# Tuning a minibinder against a Lachnospiraceae hydrolase

An arginine, with a lysine right beside it, marks one end of a helical site on this target, an alpha/beta hydrolase family protein from Lachnospiraceae. All structures and binding outcomes here are computer predictions, not measurements.

Target, possibly one domain of the protein: MKSDKLAVVFPGMGYHSDKPLLYYAKKLARAHGYEVIEISYDFQIRAKDIMNDKEAKMEAFQHAVIETRKQLSKVNYEDYNDVVFIGKSIGTAVAAYFDKENGINARHIVFTPVPETFNHLRDNCGIVFHGTADPWCGTELVESKCKEFQLELFKVADANHSLETDDPIIDCRRLPEIVDKVNEMF

Starting binder, 63 residues: NVENAEEAVEFSGVYALFVMNSDDPEARRKAAEFKRRLKRAVRAGASKEEIMKMYRELKASLQ

Predicted complex (target, then binder):
Amino acid sequence: MKSDKLAVVFPGMGYHSDKPLLYYAKKLARAHGYEVIEISYDFQIRAKDIMNDKEAKMEAFQHAVIETRKQLSKVNYEDYNDVVFIGKSIGTAVAAYFDKENGINARHIVFTPVPETFNHLRDNCGIVFHGTADPWCGTELVESKCKEFQLELFKVADANHSLETDDPIIDCRRLPEIVDKVNEMF
Amino acid sequence: NVENAEEAVEFSGVYALFVMNSDDPEARRKAAEFKRRLKRAVRAGASKEEIMKMYRELKASLQ
């Protein structure tokens, strides 16, 4: 057997698997002996164009689910003793939905959730990273939901939906503590 | 984009599940009926186009 541990990466709309959060998360997974599968979507619209459009966001989620099903159609979860889903933004909602619908019981790394993510997450299933200046999901909601569902919460002060600020030096200096926290999941 | 009947079933089913979890009992009732209709349509060999038409009708009925 090649590996008994699986990590699946669920990107955001414009946040690809090679951007910092997902890049380091998948490298950490590989360093710990996980097989890594990276999901890709082909969205026709930009996230900023639908941020306030509830119907368009729902449709994007629907499309992401069918793409995820196609790309994971050959995975036999019974071959793995440990499954981790690593999500970003809309990808956190897709990951949580897919996990619940398929009875996978994955552990979750949730980067910058959207409010809809919490409709699907299981109790005590992992850790949430939240930027306190994130316009997609308010801090009060995230704190309340993480308490309700017994999820670990890591807040990044004044950070946006990418866990970044307007200062790339600050952003770079914050990555080690985020990456160290992600490493604890493996 | 939805490419075949199987994808149309999952695409529309995700929406129906979302509506089933709403606070509106009439919306939940319509979604439940949609799921039953969807199951029958699949057994009857419904095309992608027929399923997507059913989905659009459900969406329109909830406005």

The binder makes most of its contacts through its first helix. Each candidate carries several replacements and is compared with the template, the best design so far. Replaced residues always belong to the binder.

## Aspartate in place of Glu7, tyrosine in place of Phe18

Glu7 lies against target Ile66 and pairs with Lys70, while Phe18 rests on target Met58. Following these replacements, the target is predicted to be bound far better, and this candidate becomes the template.

Asp7 forms salt bridges with both Arg69 and Lys70 of the target, and Tyr18 stays on Met58. Binder Glu6 also picks up target Arg69, and Asn1 gains a backbone hydrogen bond to Lys70. The richer charge network probably helps, though Tyr18 may contribute.

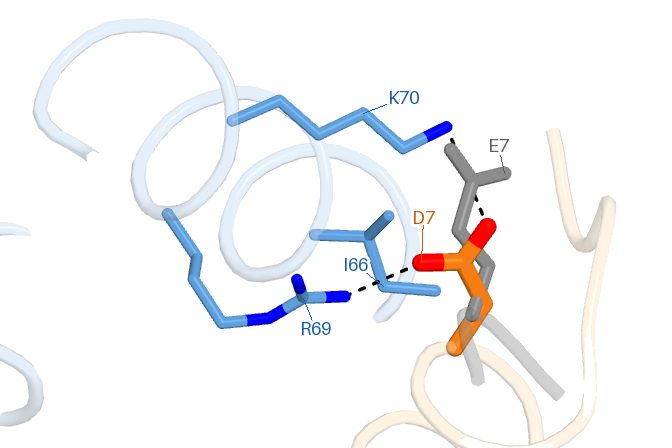
Aspartate in place of Glu7 near target Ile66, Arg69 and Lys70, with the old side chain gray, the new one orange and target residues blue. Here and below, any dashes link polar atoms that lie close in one sampled model; a bond that most other predictions lack is treated as absent in the text.

## Glutamine in place of Asp7, methionine in place of Val14, histidine in place of Tyr15

Asp7 bridges the target's basic pair, Val14 sits among target Phe61, Gln62, Val65 and Tyr97, and Tyr15 grazes Met58 and Gln62. Should the binder carry these replacements, its predicted affinity falls sharply.

No reliable binding pose emerges. Neutral glutamine cannot form salt bridges, which is one plausible cause.

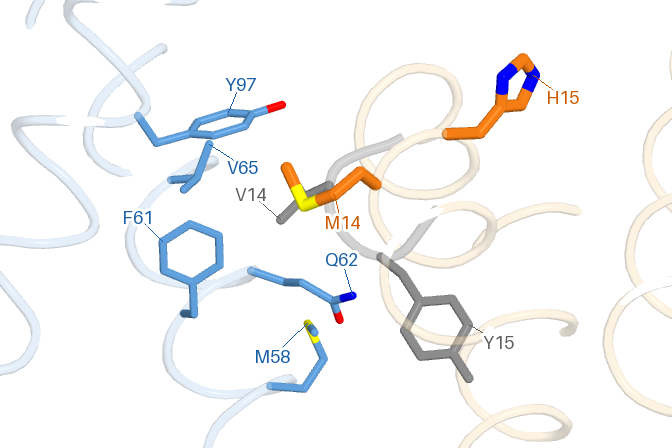
Methionine in place of Val14 and histidine in place of Tyr15, with target Met58, Phe61, Gln62, Val65 and Tyr97.

## Glutamate in place of Asp7, tyrosines in place of Phe11 and Leu17

Asp7 holds both target charges, Phe11 covers target Gln62, His63 and Ile66, and Leu17 leans on Tyr97. Under these replacements, modelled affinity moves steeply downward.

Glu7 keeps target Lys70 but misses Arg69, which binder Glu6 also loses. Tyr11 gives up target His63, while Tyr17 adds His120. This roughly reverses the first candidate's gains, suggesting that the shorter acid fits position 7 better.

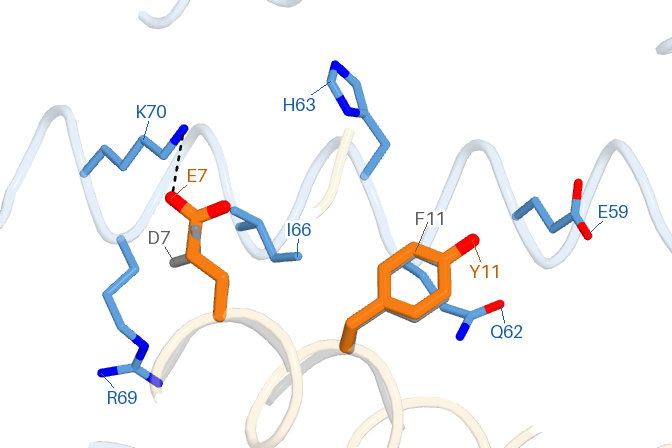
Tyrosine in place of Phe11 and glutamate in place of Asp7, near target Gln62, His63, Ile66, Arg69 and Lys70.

## Leucine in place of Glu3, tyrosine in place of Phe11

Glu3, in the N-terminal loop, pairs with target Lys70, and Phe11 covers Gln62, His63 and Ile66. Once these replacements are in, affinity is expected to be lower.

Tyr11 keeps the same partners, but Leu3 only brushes target Lys70. The missing salt bridge is the likelier cost.

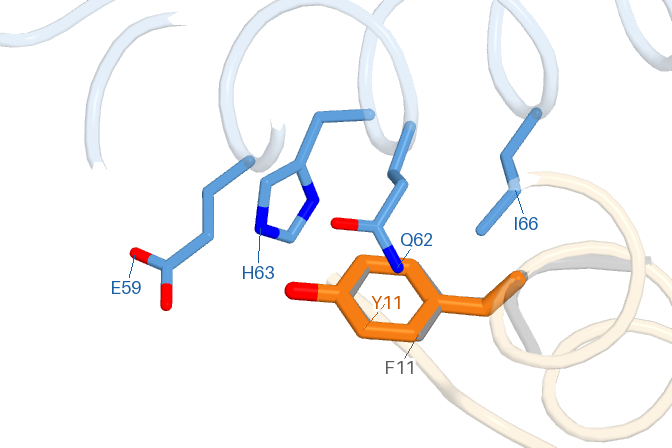
Tyrosine in place of Phe11, with target Glu59, Gln62, His63 and Ile66.

## Tyrosine in place of Asp7, methionine in place of Glu10

Both acids pair with target Arg69, and Glu10 also lies against Val65. Under these replacements, computed affinity goes down heavily.

The binder has no convincing placement, probably because two acids facing the target's positive patch disappear together.

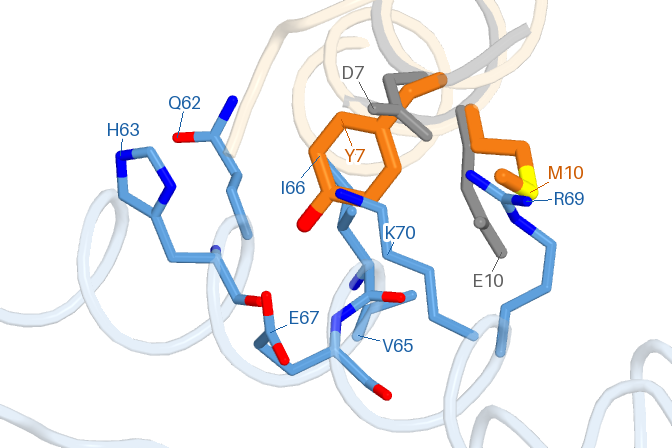
Tyrosine in place of Asp7 and methionine in place of Glu10, overlaid on the template's pose near target Val65, Ile66, Arg69 and Lys70.

## Lysine in place of Glu3, proline in place of Phe11, glutamine in place of Leu17

The old residues contact target Lys70, the patch around Gln62, and Tyr97, respectively. Of the template and this candidate, the better predicted binder is the template.

The pose shifts. Lys3 finds no lasting partner, Pro11 loses target His63, Gln17 stays on Tyr97, and binder Glu6 lets go of Arg69. Charge repulsion at position 3 and helix strain from proline could both contribute.

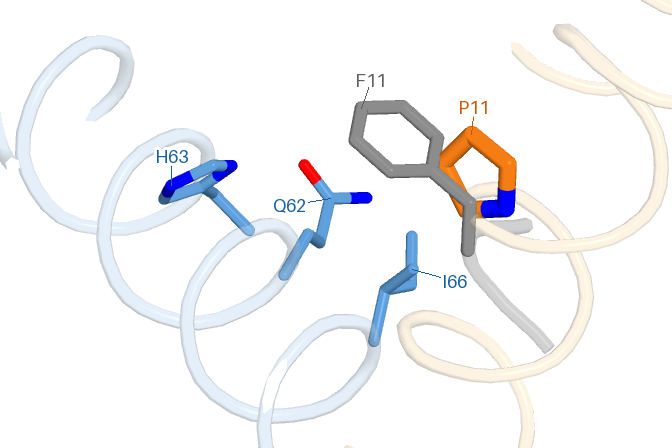
Proline in place of Phe11, with target Gln62, His63 and Ile66.

## Serine in place of Glu6, tyrosines in place of Glu10 and Phe11

Both glutamates pair with target Arg69, while Phe11 sits on Ile66 and its neighbours. Following these replacements, the target is expected to be bound far worse.

No dependable pose is found. Earlier candidates with Tyr11 still dock, so suspicion falls on the lost acids.

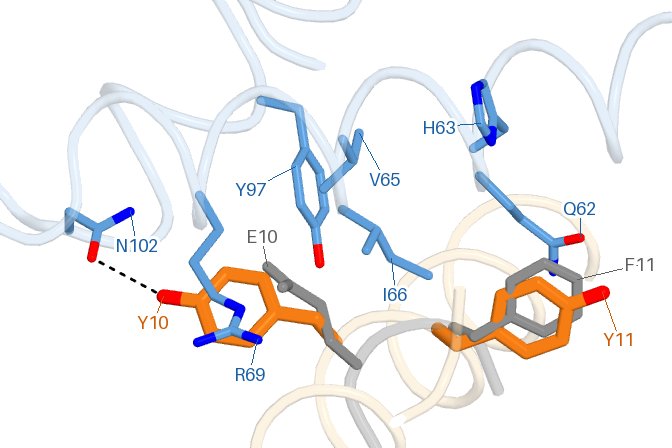
Tyrosines in place of Glu10 and Phe11, near target Gln62, His63, Val65, Ile66 and Arg69.

## Isoleucine in place of Glu6, alanine in place of Phe11

Glu6 pairs with target Arg69, and Phe11 spans Gln62, His63 and Ile66. Should the binder carry both replacements, its modelled affinity drops a long way.

The docking is uncertain. Losing a charge and an aromatic surface together may be too much.

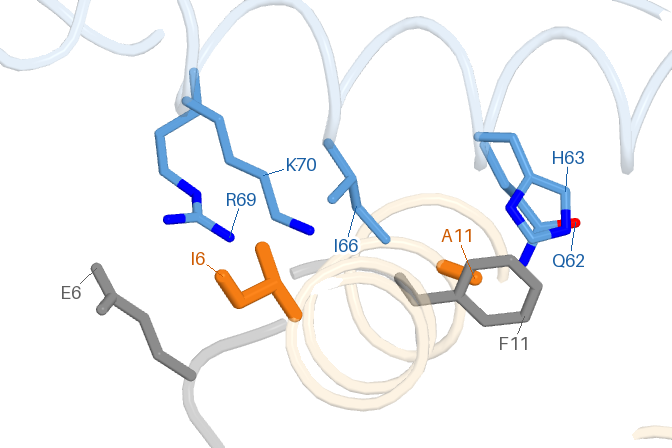
Alanine in place of Phe11 and isoleucine in place of Glu6, overlaid on the template's pose near target Gln62, Ile66 and Arg69.

## Asparagine in place of Glu6, lysine in place of Glu10, histidine in place of Val14

The glutamates engage target Arg69, and Val14 occupies the largely nonpolar patch by Phe61 and Tyr97. Under these replacements, predicted affinity moves far downward.

There is no trustworthy pose to inspect. Two acids are gone, and Lys10 would plausibly repel the target's arginine.

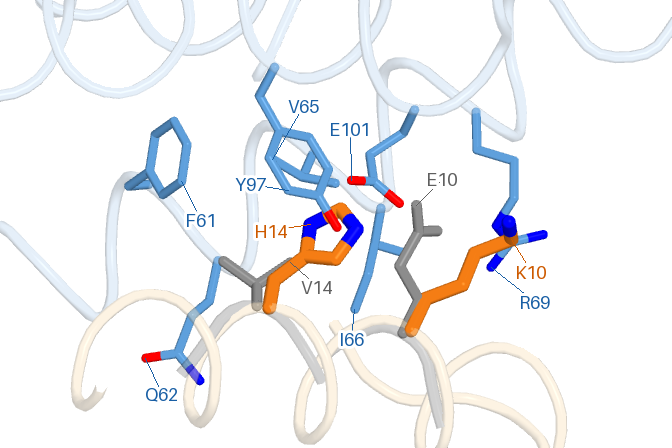
Histidine in place of Val14 and lysine in place of Glu10, overlaid on the template's pose near target Phe61, Val65, Arg69 and Tyr97.

## Leucine in place of Val2, tyrosine in place of Val14, alanine in place of Leu17

Val2 skims target Ile66, Val14 contacts Phe61, Gln62, Val65 and Tyr97, and Leu17 shares Tyr97. Once these replacements are in, computed affinity is about unchanged, so the template stays.

Leu2 remains marginal, and Ala17 still touches target Tyr97. Tyr14 adds target Met58 and a backbone hydrogen bond with Tyr97. Position 14 can apparently take a large ring, at least alongside a small residue at 17.

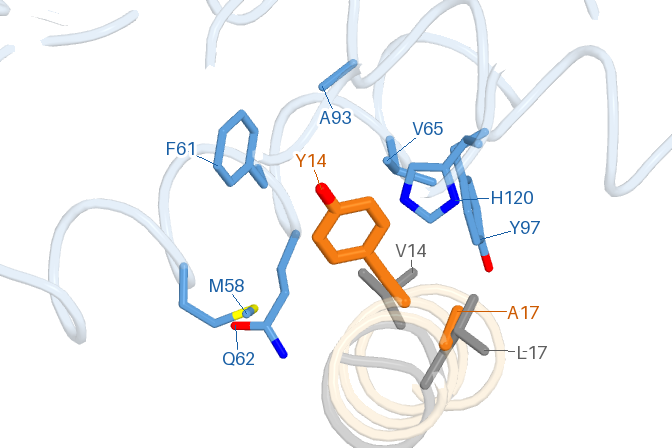
Tyrosine in place of Val14 and alanine in place of Leu17, near target Met58, Phe61, Val65 and Tyr97.

## Tyrosine in place of Asp7, aspartate in place of Glu10, methionine in place of Phe11

The old trio covers the target from Gln62 to Lys70. Under these replacements, expected affinity goes down sharply.

No clear pose results. Asp10 preserves a charge, but that seemingly cannot offset losing Asp7's salt bridges and Phe11's ring.

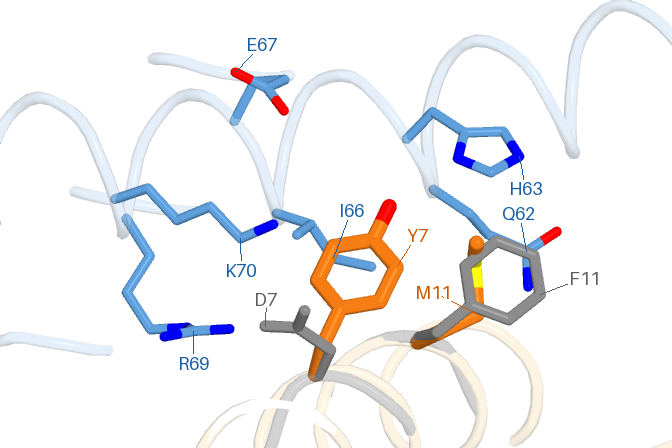
Tyrosine in place of Asp7 and methionine in place of Phe11, overlaid on the template's pose near target Gln62, Ile66, Arg69 and Lys70.

## Isoleucine in place of Glu6, leucine in place of Phe11

Glu6 binds target Arg69, and Phe11 lies over Gln62, His63 and Ile66. Of the two designs, the template is predicted to bind much better.

The candidate has no well-defined pose. Leucine fares no better than alanine in this pairing, so the shared Ile6 may be responsible, though both candidates also lack the ring.

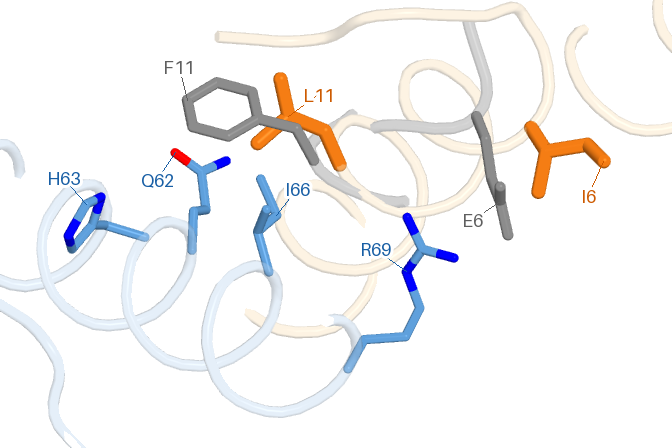
Leucine in place of Phe11 and isoleucine in place of Glu6, with target Gln62, His63, Ile66 and Arg69.

## Histidine in place of Asn1, serine in place of Tyr55

Asn1 has a backbone hydrogen bond to target Lys70, and Tyr55, on the binder's third helix, hydrogen bonds to target Gln62. Following these replacements, the target is predicted to be bound far worse.

A credible pose is lacking. Serine is probably too short to reach target Gln62, and removing the ring may loosen the binder's fold.

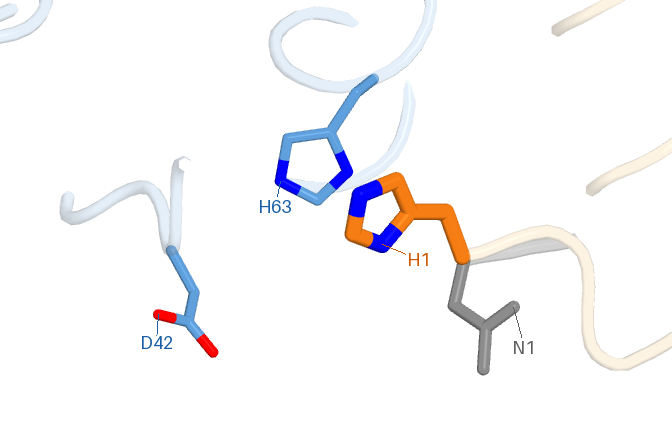
Histidine in place of Asn1, with target Asp42 and His63.

## Tyrosine in place of Glu3, asparagine in place of Glu10

Glu3 pairs with target Lys70, and Glu10 with Arg69. Should the binder carry these replacements, its computed affinity falls.

Tyr3 hardly reaches target Lys70, and Asn10 offers Arg69 a neutral hydrogen bond. Binder Glu6 and Asp7 lose their salt bridges to that arginine too, suggesting that the acids work as a group.

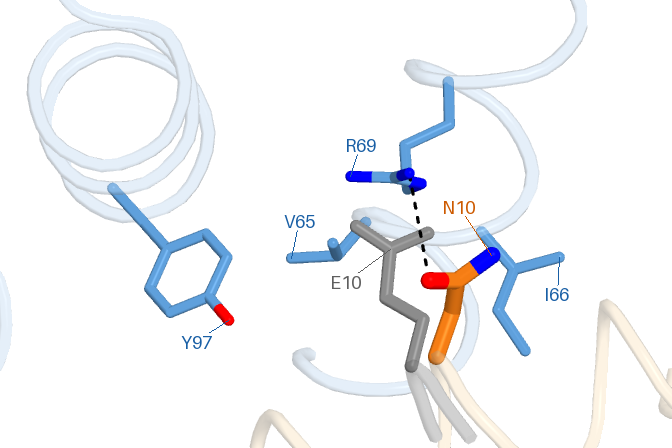
Asparagine in place of Glu10, with target Val65, Ile66, Arg69 and Tyr97.

## Aspartate in place of Glu3, valine in place of Leu17

Glu3 pairs with target Lys70, and Leu17 rests on Tyr97. Under these replacements, modelled affinity moves upward, and this candidate becomes the template.

Both contacts survive. Binder Glu10 now touches target Ile66, Tyr15 meets Met58 and Asn21 reaches Asn119, although Asn1 loses its bond to Lys70. Shorter side chains of the same chemistry may let the helix settle closer.

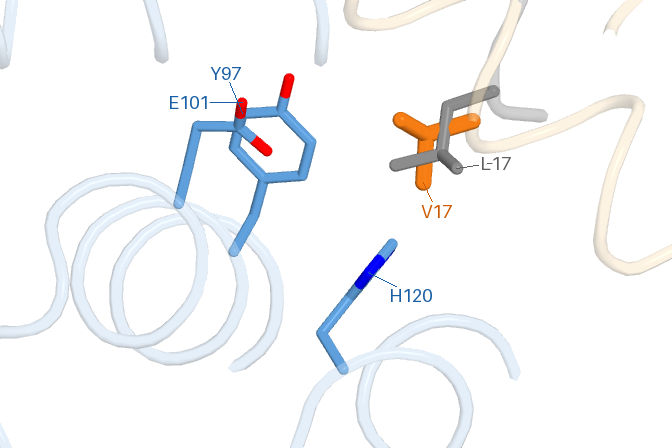
Valine in place of Leu17, with target Tyr97, Glu101 and His120.

## Serine in place of Asn1, alanine in place of Arg40, phenylalanine in place of Leu58

Asn1 now only grazes target His63, Ile66 and Lys70. Binder Arg40 and Leu58, on the second and third helices, have no stable target contact. Once these replacements are in, predicted affinity is higher, and they are carried forward.

Ser1 gains a backbone hydrogen bond to target His63, which may help. Ala40 and Phe58 also lack stable target contacts, so the interface cannot explain any part they play.

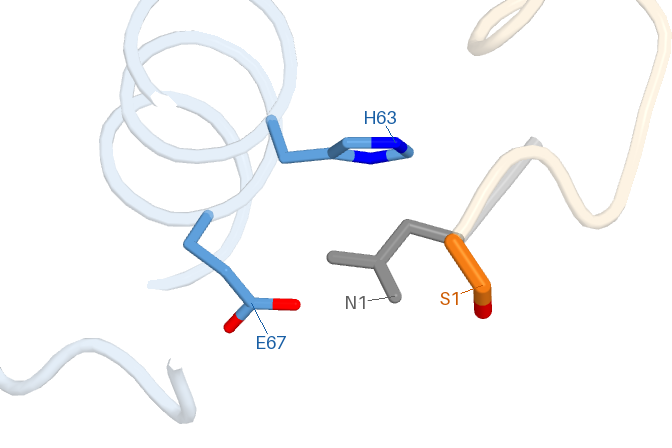
Serine in place of Asn1, with target His63 and Glu67.

## The best design

That last candidate is the best overall, with a confident pose and far better predicted binding than the start. It carries Ser1, Asp3, Asp7, Val17, Tyr18, Ala40 and Phe58, and its Tyr18 hydrogen bonds to target Lys54.

Final sequence: SVDNAEDAVEFSGVYAVYVMNSDDPEARRKAAEFKRRLKAAVRAGASKEEIMKMYREFKASLQ

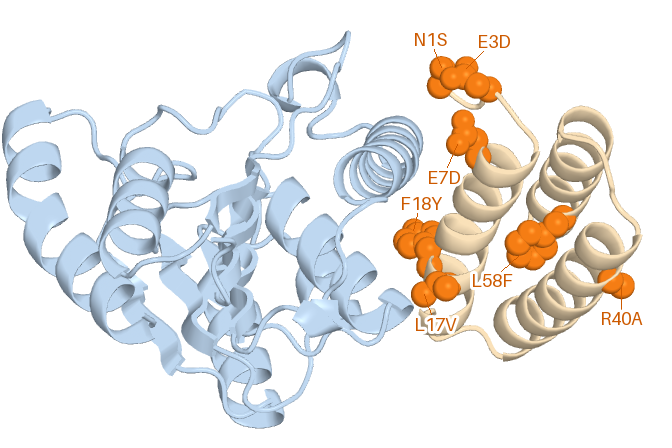
The final complex, with the target pale blue, the binder pale orange and side chains that differ from the start as orange spheres.

## What this target wants

No replacement is tested alone, so these preferences are inferred. Above all, the predictions favor acids facing target Arg69 and Lys70: aspartate at binder positions 3 and 7, and glutamate at 6 and 10.

Further along the helix, they favor keeping Phe11 over target Gln62, His63 and Ile66, valine or possibly tyrosine at 14, and a compact nonpolar residue at 17 against Tyr97. Binder Tyr15 and Tyr18 cover target Met58. On the third helix, the best design retains Tyr55 for target Gln62 and Lys59 for target Glu55.

The main thing to avoid is a neutral or positive residue at any of the four acidic positions. Every candidate that has one, or that replaces Phe11 or Tyr55, is predicted to bind worse.